The target is a DUF2783 domain-containing protein from Pseudomonadota.

Target sequence: MPLRNLADLQNELARLYRGAKSGDVPVADASRLANILQILARLVEGADLEQRIAALEAAEPNNRRRRHG

Starting minibinder sequence: SLEEAVEEIEEAKIAKLDEELEEGDFESAAEQLLDILDFQSKTVDKAVEIAEESGFELSEEVVDLVREQIESLRERVEEFIENYEKSQQ

A model of the two together, with the target as the first chain:
């Protein structure tokens, strides 16, 4: 059973592969499109920025440790 | 390649963000995060353009999911900024 975001992108990669093999997508275009799909996969995961945003949110005034003084 | 250019630019932007986070300059870090998210949104727009030029139909659902993720992260950063501004009053 596919995971929603990753499975959708894997299906697009599979569709691109079949198009290139059949000749419906020129090979040079297939390479560019594969790079594009990998960029989109990274963006949909958002892991790079999620960690940084979590660090920012941990600094919110409501989350700050109370000073003793 | 587009992938190489995007990664190089994003790496530089993230390095600046990491410096701001390390220094505790959270207002600047939030602004830098918004800049990175804007760059990612433009990258998605360019990706759609290139796919259309190549005749490959990207699923609207996949593009929408990516755009929704970017917007979700933007909303979190904007919420931080709003809360930070309230803490200054």

All structures and outcomes here are computed predictions, not measurements.

## Mutant 1

Binder I50, in helix 2, rests against target I36. What verdict would you expect for I50->E on binding?

Prediction: Neutral; modelled binding is flat, and the parent sequence stays. E50 still meets target I36, so this contact appears to tolerate a negative charge, although the binder's loop loses contacts with target R15 and L16.

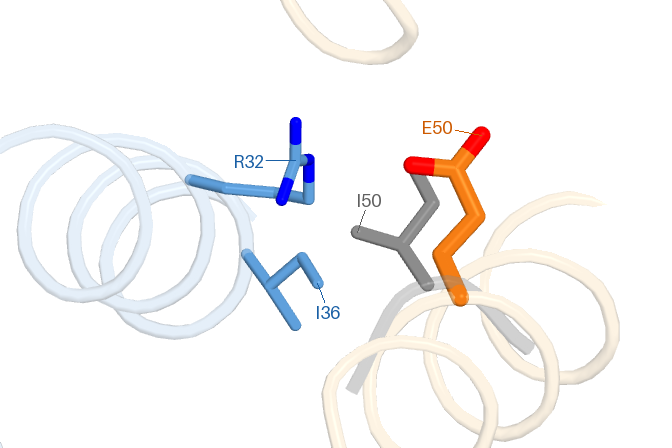
I50->E beside target R32 and I36, with the old side chain gray, the new one orange and target residues blue. The close-ups each come from a single predicted structure, whose polar contacts are dashed; the discussion ignores those that don't recur across predictions.

## Mutant 2

In binder helix 1, E3 contacts target N35 and I39, while V6 grazes target I39 and R42. In helix 3, F80 meets target L56 and E60, and N83 brushes that same E60. Do E3->N, V6->W, F80->H and N83->M weaken predicted binding?

Prediction: No, it looks unaffected, and the edits are dropped. W6 leans on target I39 and H80 preserves the phenylalanine's contacts, while N3 and M83 make little or no contact. Gains and losses may cancel.

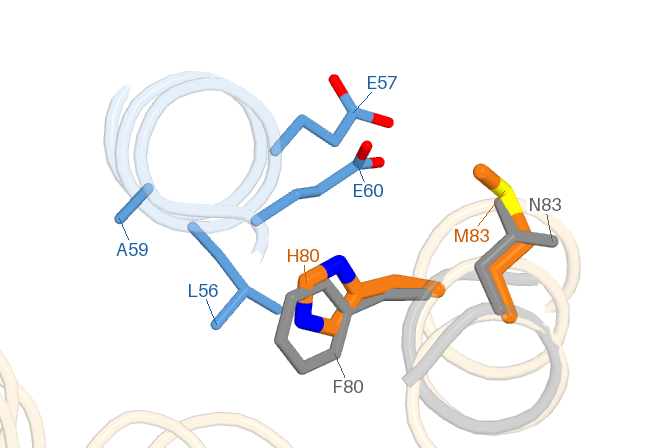
F80->H and N83->M with target L56, E57, A59 and E60.

## Mutant 3

Binder L21 and, faintly, I14 touch target R52 from helix 1. Binder F80 lies against target L56 and E60, with N83 just reaching the latter. Would I14->L, L21->I, F80->M and N83->A be expected to mature affinity?

Prediction: No, computed affinity stays flat, and none is kept. L14 and I21 both engage target R52, I21 adds target L56, and M80 trades target E60 for E57. This surface seems to accept several hydrophobic shapes.

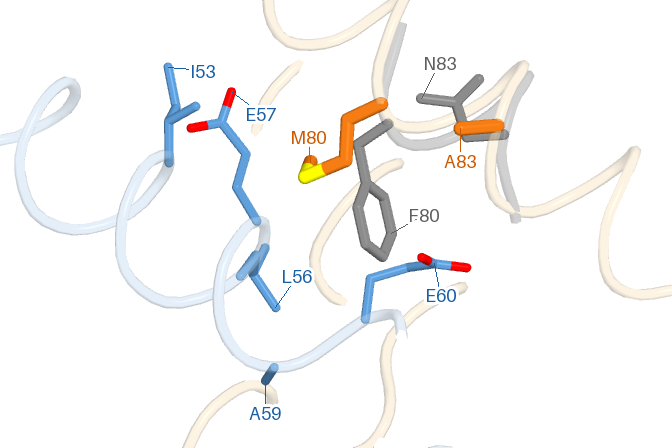
F80->M and N83->A with target I53, L56, E57, A59 and E60.

## Mutant 4

Along binder helix 2, A29 skims target L56, V44 skims target L40 and L43, and E53 skims target R32. Binder S54 sits against target D29 and L33. How would you evaluate the effect of A29->V, V44->A, E53->P and S54->I on predicted affinity?

Prediction: It decreases, so the parent sequence stands. V29 and A44 settle against target L56 and L40 respectively, but I54 loses target L33 and P53 has no stable partner. Proline may disturb the helix, though its effect is not isolated.

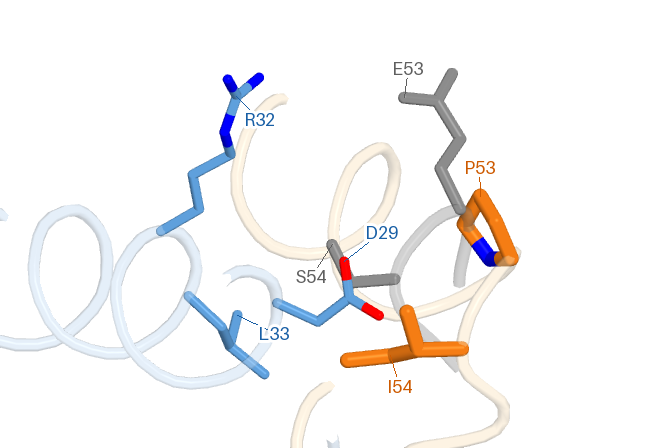
S54->I and E53->P with target D29, R32 and L33.

## Mutant 5

Binder L33 in helix 2 touches target I53, and binder V62 in helix 3 touches target D8, L9 and E12. Do L33->M and V62->L reduce modelled affinity?

Prediction: No, they leave it about as it is, and neither is retained. M33 spreads across target R52, I53 and L56, while L62 exchanges its old partners for target L40. The packing seems rearranged without net benefit.

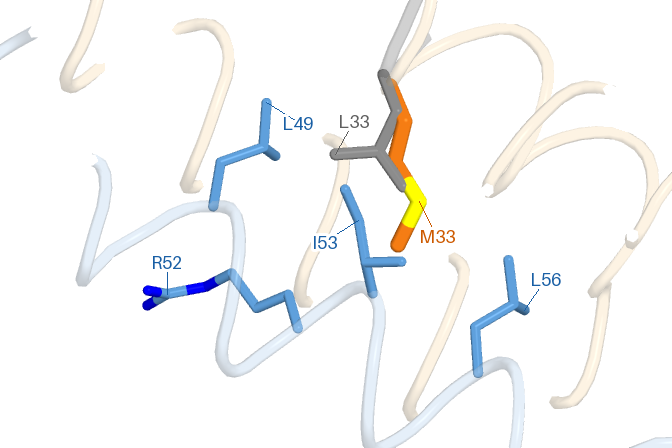
L33->M with target L49, R52, I53 and L56.

## Mutant 6

Binder E10 in helix 1 forms a salt bridge with target R42. Binder R76 in helix 3 bridges to target E50 and E57 and lies on target I53. What is your forecast for binding with E10->D and R76->M?

Prediction: Unfavourable; computed binding goes down, and both are discarded. The shorter D10 touches target L43 instead, and neutral M76 keeps only target I53. Lost charge pairing is the likely cost, but this mutant cannot apportion it.

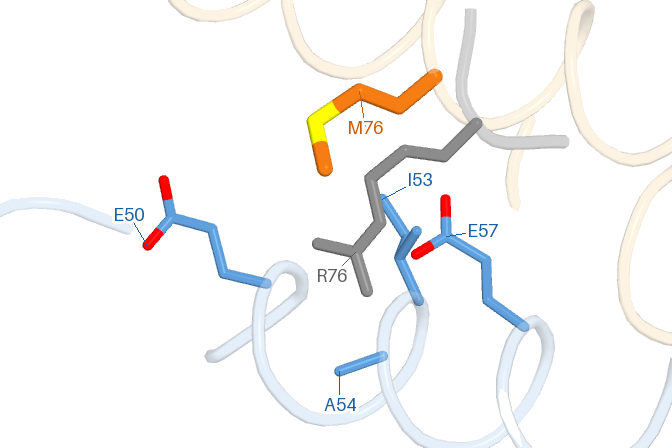
R76->M with target E50, I53, A54 and E57.

## Mutant 7

Binder F26 in helix 2 covers target L56 and A59, while F56 in the binder's loop covers target R15, L16 and L33. Are F26->W and F56->Y predicted to weaken binding?

Prediction: No, modelled binding looks unaffected, and the parent sequence remains. W26 keeps the same partners. Y56 hydrogen-bonds to target E12 but gives up target R15, perhaps an even exchange.

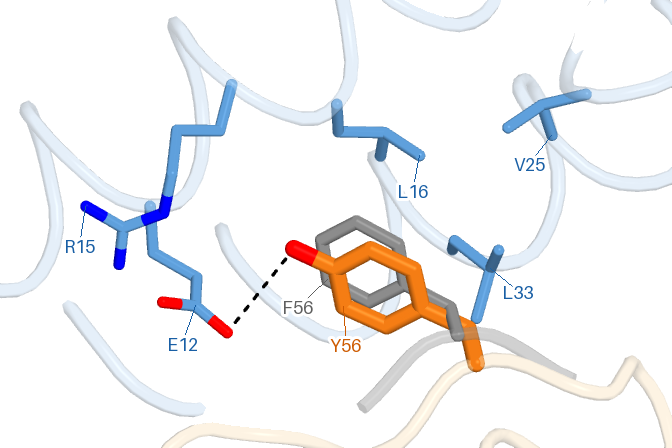
F56->Y with target E12, R15, L16, V25 and L33.

## Mutant 8

Binder R76 lies across target I53 and pairs with target E50 and E57. Would R76->N alone be expected to mature affinity?

Prediction: No, it erodes computed affinity and is left out. Short, uncharged N76 loses the salt bridges and only grazes target I53 and E57. Together with mutant 6, this suggests that the acidic patch favours a long, positive side chain.

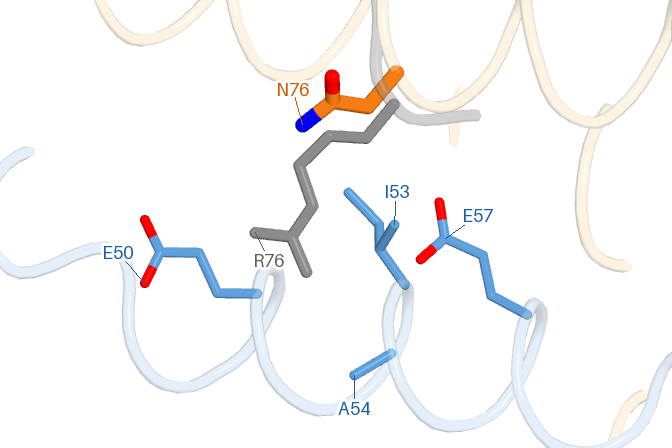
R76->N with target E50, I53, A54 and E57.

## Mutant 9

Binder I50 makes a hydrophobic contact with target I36. How does I50->W affect predicted affinity?

Prediction: It decreases, so isoleucine stays. W50 reaches target R32 as well as I36, but binder S54 loses target L33 and the loop loses target R15. The bulky ring may displace its neighbours. Losing R15 cannot be the whole explanation, since mutant 1 tolerates that.

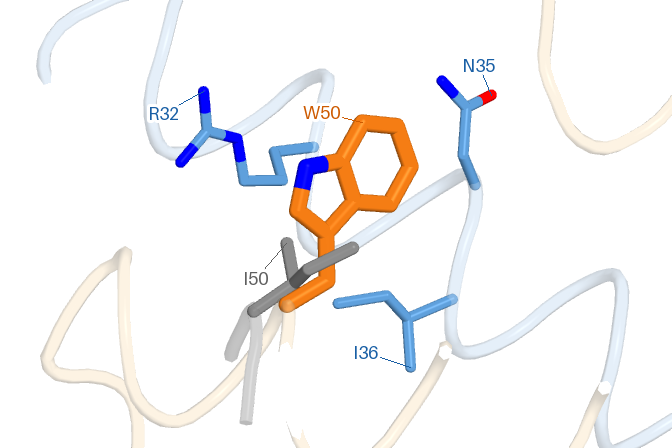
I50->W with target R32, N35 and I36.

## Mutant 10

Binder L2, at the start of helix 1, scarcely reaches target I36 and I39. Does L2->W reduce computed affinity?

Prediction: No, it raises it, and W2 enters the parent sequence. The larger ring rests on target I36, plausibly covering more hydrophobic surface. Other changes may help, including a new salt bridge between binder E3 and target R32.

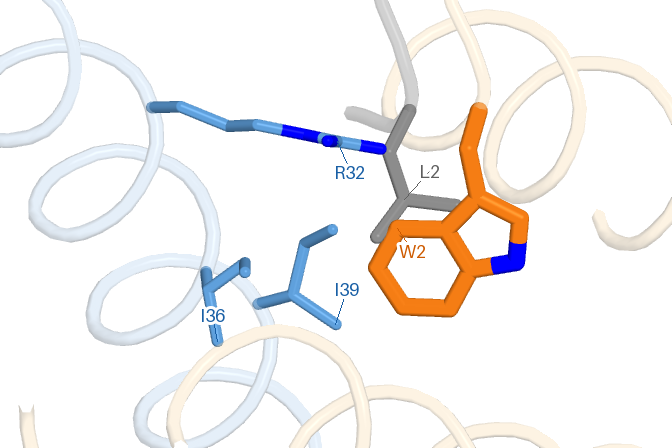
L2->W with target R32, I36 and I39.

## Mutant 11

In binder helix 3, E61 sits near the similarly charged target D8, and L65 contacts target N5 and D8. What verdict would you give E61->S and L65->A for predicted binding?

Prediction: Favourable; it goes up, and both edits carry forward. S61 hydrogen-bonds to target D8, while A65 only brushes target N5 and V44. Replacing repulsion with a hydrogen bond is a plausible reason, though neither edit is tested alone.

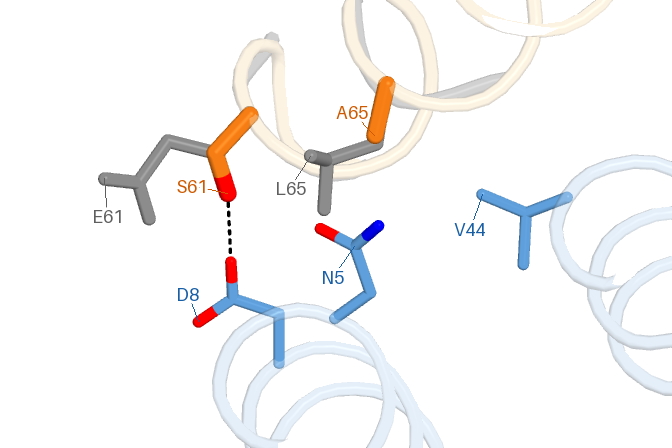
L65->A and E61->S with target N5, D8 and V44.

## Mutant 12

Binder L17 in helix 1 meets target R52, and Y84 in helix 3 meets target P61. In the binder's loop, F56 contacts target E12, R15, L16 and L33, and S59 makes a backbone hydrogen bond to that E12. Do L17->A, F56->W, S59->A and Y84->W weaken modelled binding?

Prediction: No, they strengthen it, and all join the parent sequence. W56 keeps the old partners, adds target V25 and hydrogen-bonds to target E12. A59 and W84 preserve their predecessors' contacts, while A17 withdraws. Tryptophan's broad ring and NH donor may suit the partly polar site around the loop, but the credit belongs to the group.

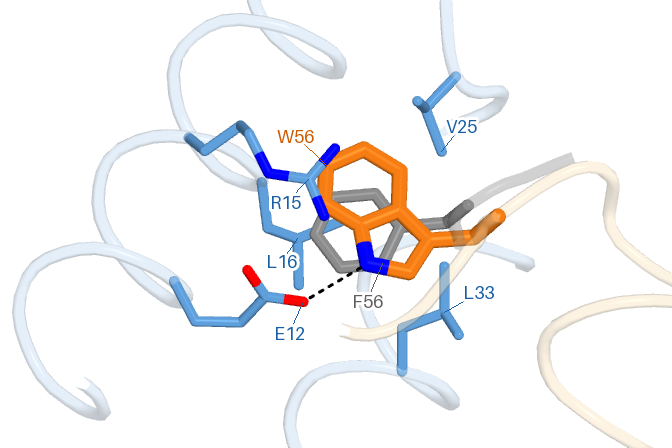
F56->W with target E12, R15, L16, V25 and L33.

## Mutant 13

Binder E3 now pairs with target R32 and touches target I39. Binder L73 in helix 3 lies against target E50 and I53. Would you expect E3->K and L73->R to mature affinity?

Prediction: No, they sharply erode computed affinity and are discarded. R73 gains a salt bridge to target E50 and hydrogen bonds to the backbone of target L43, V44 and E45. K3 touches target N35, Q38 and I39 but loses the R32 pairing, and binder W56 loses target E12. These losses may outweigh the new bonds, though either edit could be responsible.

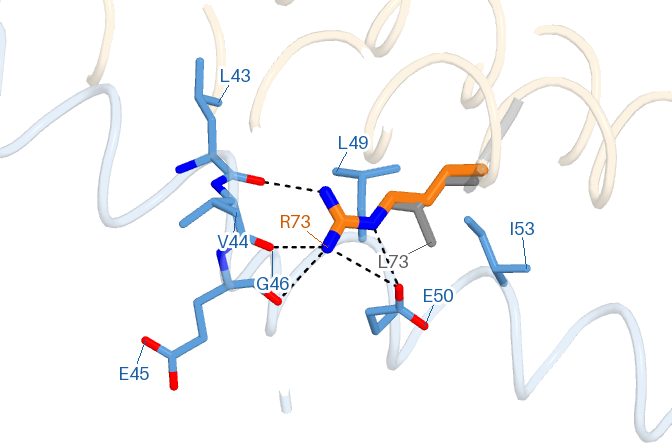
L73->R with target L43, V44, E45, E50 and I53.

## Mutant 14

Binder E10 pairs with target R42. In helix 2, binder I36 contacts target L49 and binder V44 skims target L40 and L43. In the loop, binder E57 makes a backbone hydrogen bond to target R15. What do E10->D, I36->L, V44->E and E57->D do to predicted affinity?

Prediction: It decreases, and the parent sequence holds. Binder L36 and D57 preserve the old contacts, but D10 loses its salt bridge and E44 puts a charge against hydrophobic target L40. Either could account for the decline.

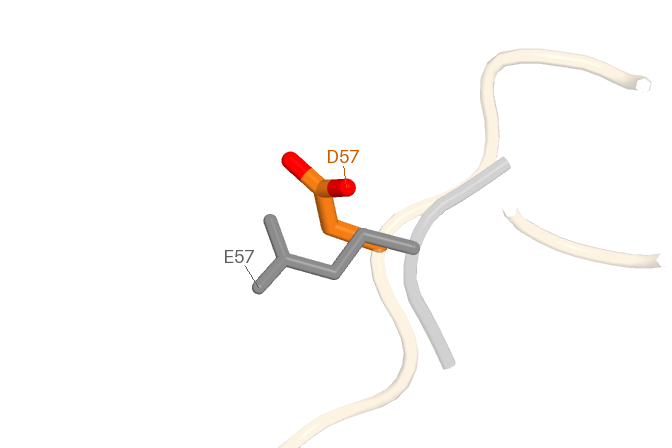
E57->D, with no target residue near enough to be drawn.

## Mutant 15

Binder I50 touches target R32 and I36, and loop residue L58 touches target L40. In binder helix 3, V66 meets target L40, L43 and V44, and S87 meets target P61. Do I50->K, L58->V, V66->L and S87->D reduce modelled affinity?

Prediction: Yes, they reduce it greatly, and none is kept. V58 and L66 retain their partners, but K50 only grazes target I36 and D87 leaves target P61. Binder E3 also loses its bridge to target R32. Since glutamate is tolerated at binder position 50, repulsion between lysine and R32 is one possible cause.

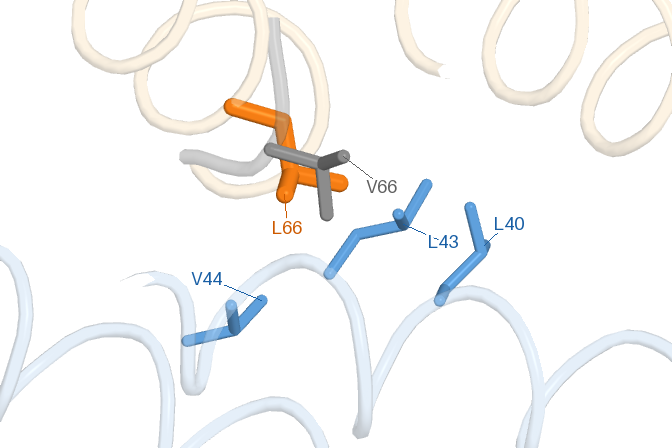
V66->L with target L40, L43 and V44.

## Mutant 16

Binder D18 in helix 1 forms a salt bridge with target R52. What is your verdict on D18->T for computed binding?

Prediction: Neutral; it is flat, and D18 stays. T18 hydrogen-bonds to the same arginine, which may compensate for the missing charge pair.

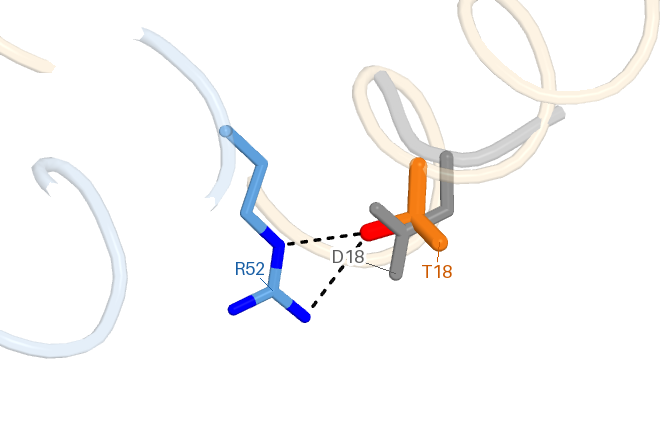
D18->T with target R52.

## Mutant 17

Binder E3 pairs with target R32 and rests on target I39, while binder V6 just reaches target R42. Are E3->R and V6->L expected to weaken binding?

Prediction: Yes, modelled binding falls steeply, and both are dropped. R3 hydrogen-bonds to target N35 but loses the salt bridge, and L6 only skims target I39. Binder W56 again loses target E12. The resemblance to mutant 13 points to positive charge near target R32, although neither mutant isolates it.

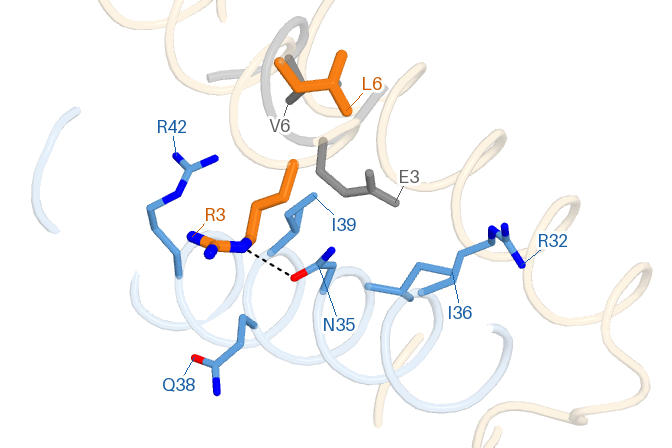
E3->R and V6->L with target R32, N35, I36, Q38, I39 and R42.

## Mutant 18

In binder helix 1, I14 lightly touches target D48, L49 and R52, and L21 lies on target R52 and L56. Would I14->V and L21->R be predicted to mature affinity?

Prediction: No, computed affinity stays flat, and the parent sequence is unchanged. V14 engages target R52, while R21 keeps only target L56. A new salt bridge between binder E7 and target R42 may help offset lost packing.

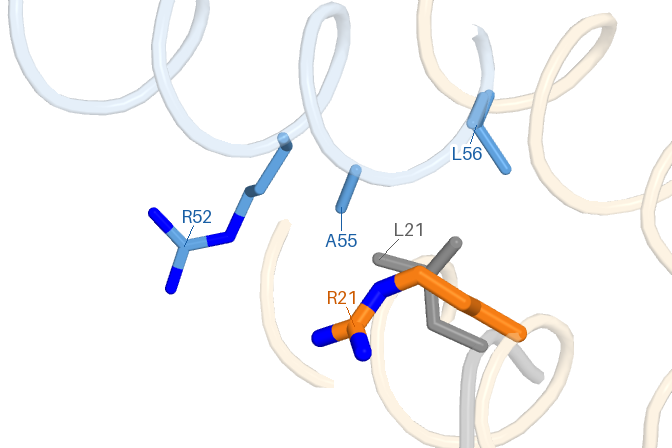
L21->R with target R52, A55 and L56.

## What the predictions favour

The best design is mutant 12, which carries L2->W, L17->A, F56->W, S59->A, E61->S, L65->A and Y84->W. It is predicted to bind far better than the start, and its interface is modelled with confidence.

Final sequence: SWEEAVEEIEEAKIAKADEELEEGDFESAAEQLLDILDFQSKTVDKAVEIAEESGWELAESVVDAVREQIESLRERVEEFIENWEKSQQ

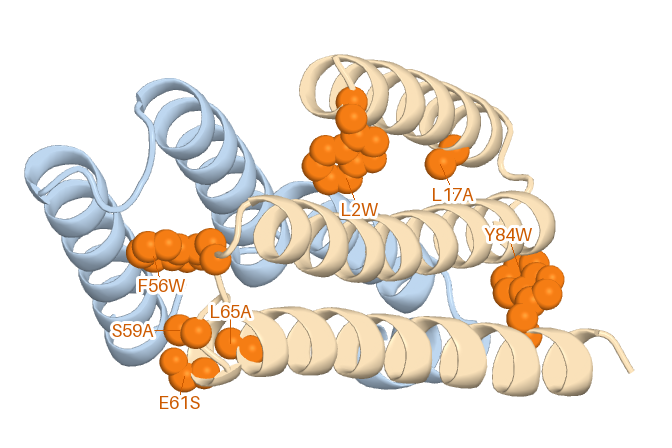
The final complex, with the target pale blue, the binder pale orange and side chains that differ from the start as orange spheres.

The favoured interface has a hydrophobic centre. Binder V66 covers target L40, L43 and V44, and binder I36 and L37 cover target L49. Binder F26, L33, L73, V77 and F80 gather around target I53 and L56. Alternative hydrophobic residues appear tolerated at binder positions 21, 26, 33 and 80, without evident gain.

Single edits support tryptophan at binder position 2, beside target I36 and I39, and arginine at 76, facing target E50 and E57. Grouped edits suggest tryptophan at binder position 56 and a small, neutral hydrogen-bonding residue at 61, facing target E12 and D8 respectively. They also support keeping binder E3 and E10 to reach target R32 and R42, whereas the charge of binder D18 seems dispensable.

The predictions argue against removing the charge at binder position 76 or putting tryptophan at 50. More tentatively, they disfavour positive residues at 3 and 50, a shorter acid at 10, glutamate at 44 and proline at 53.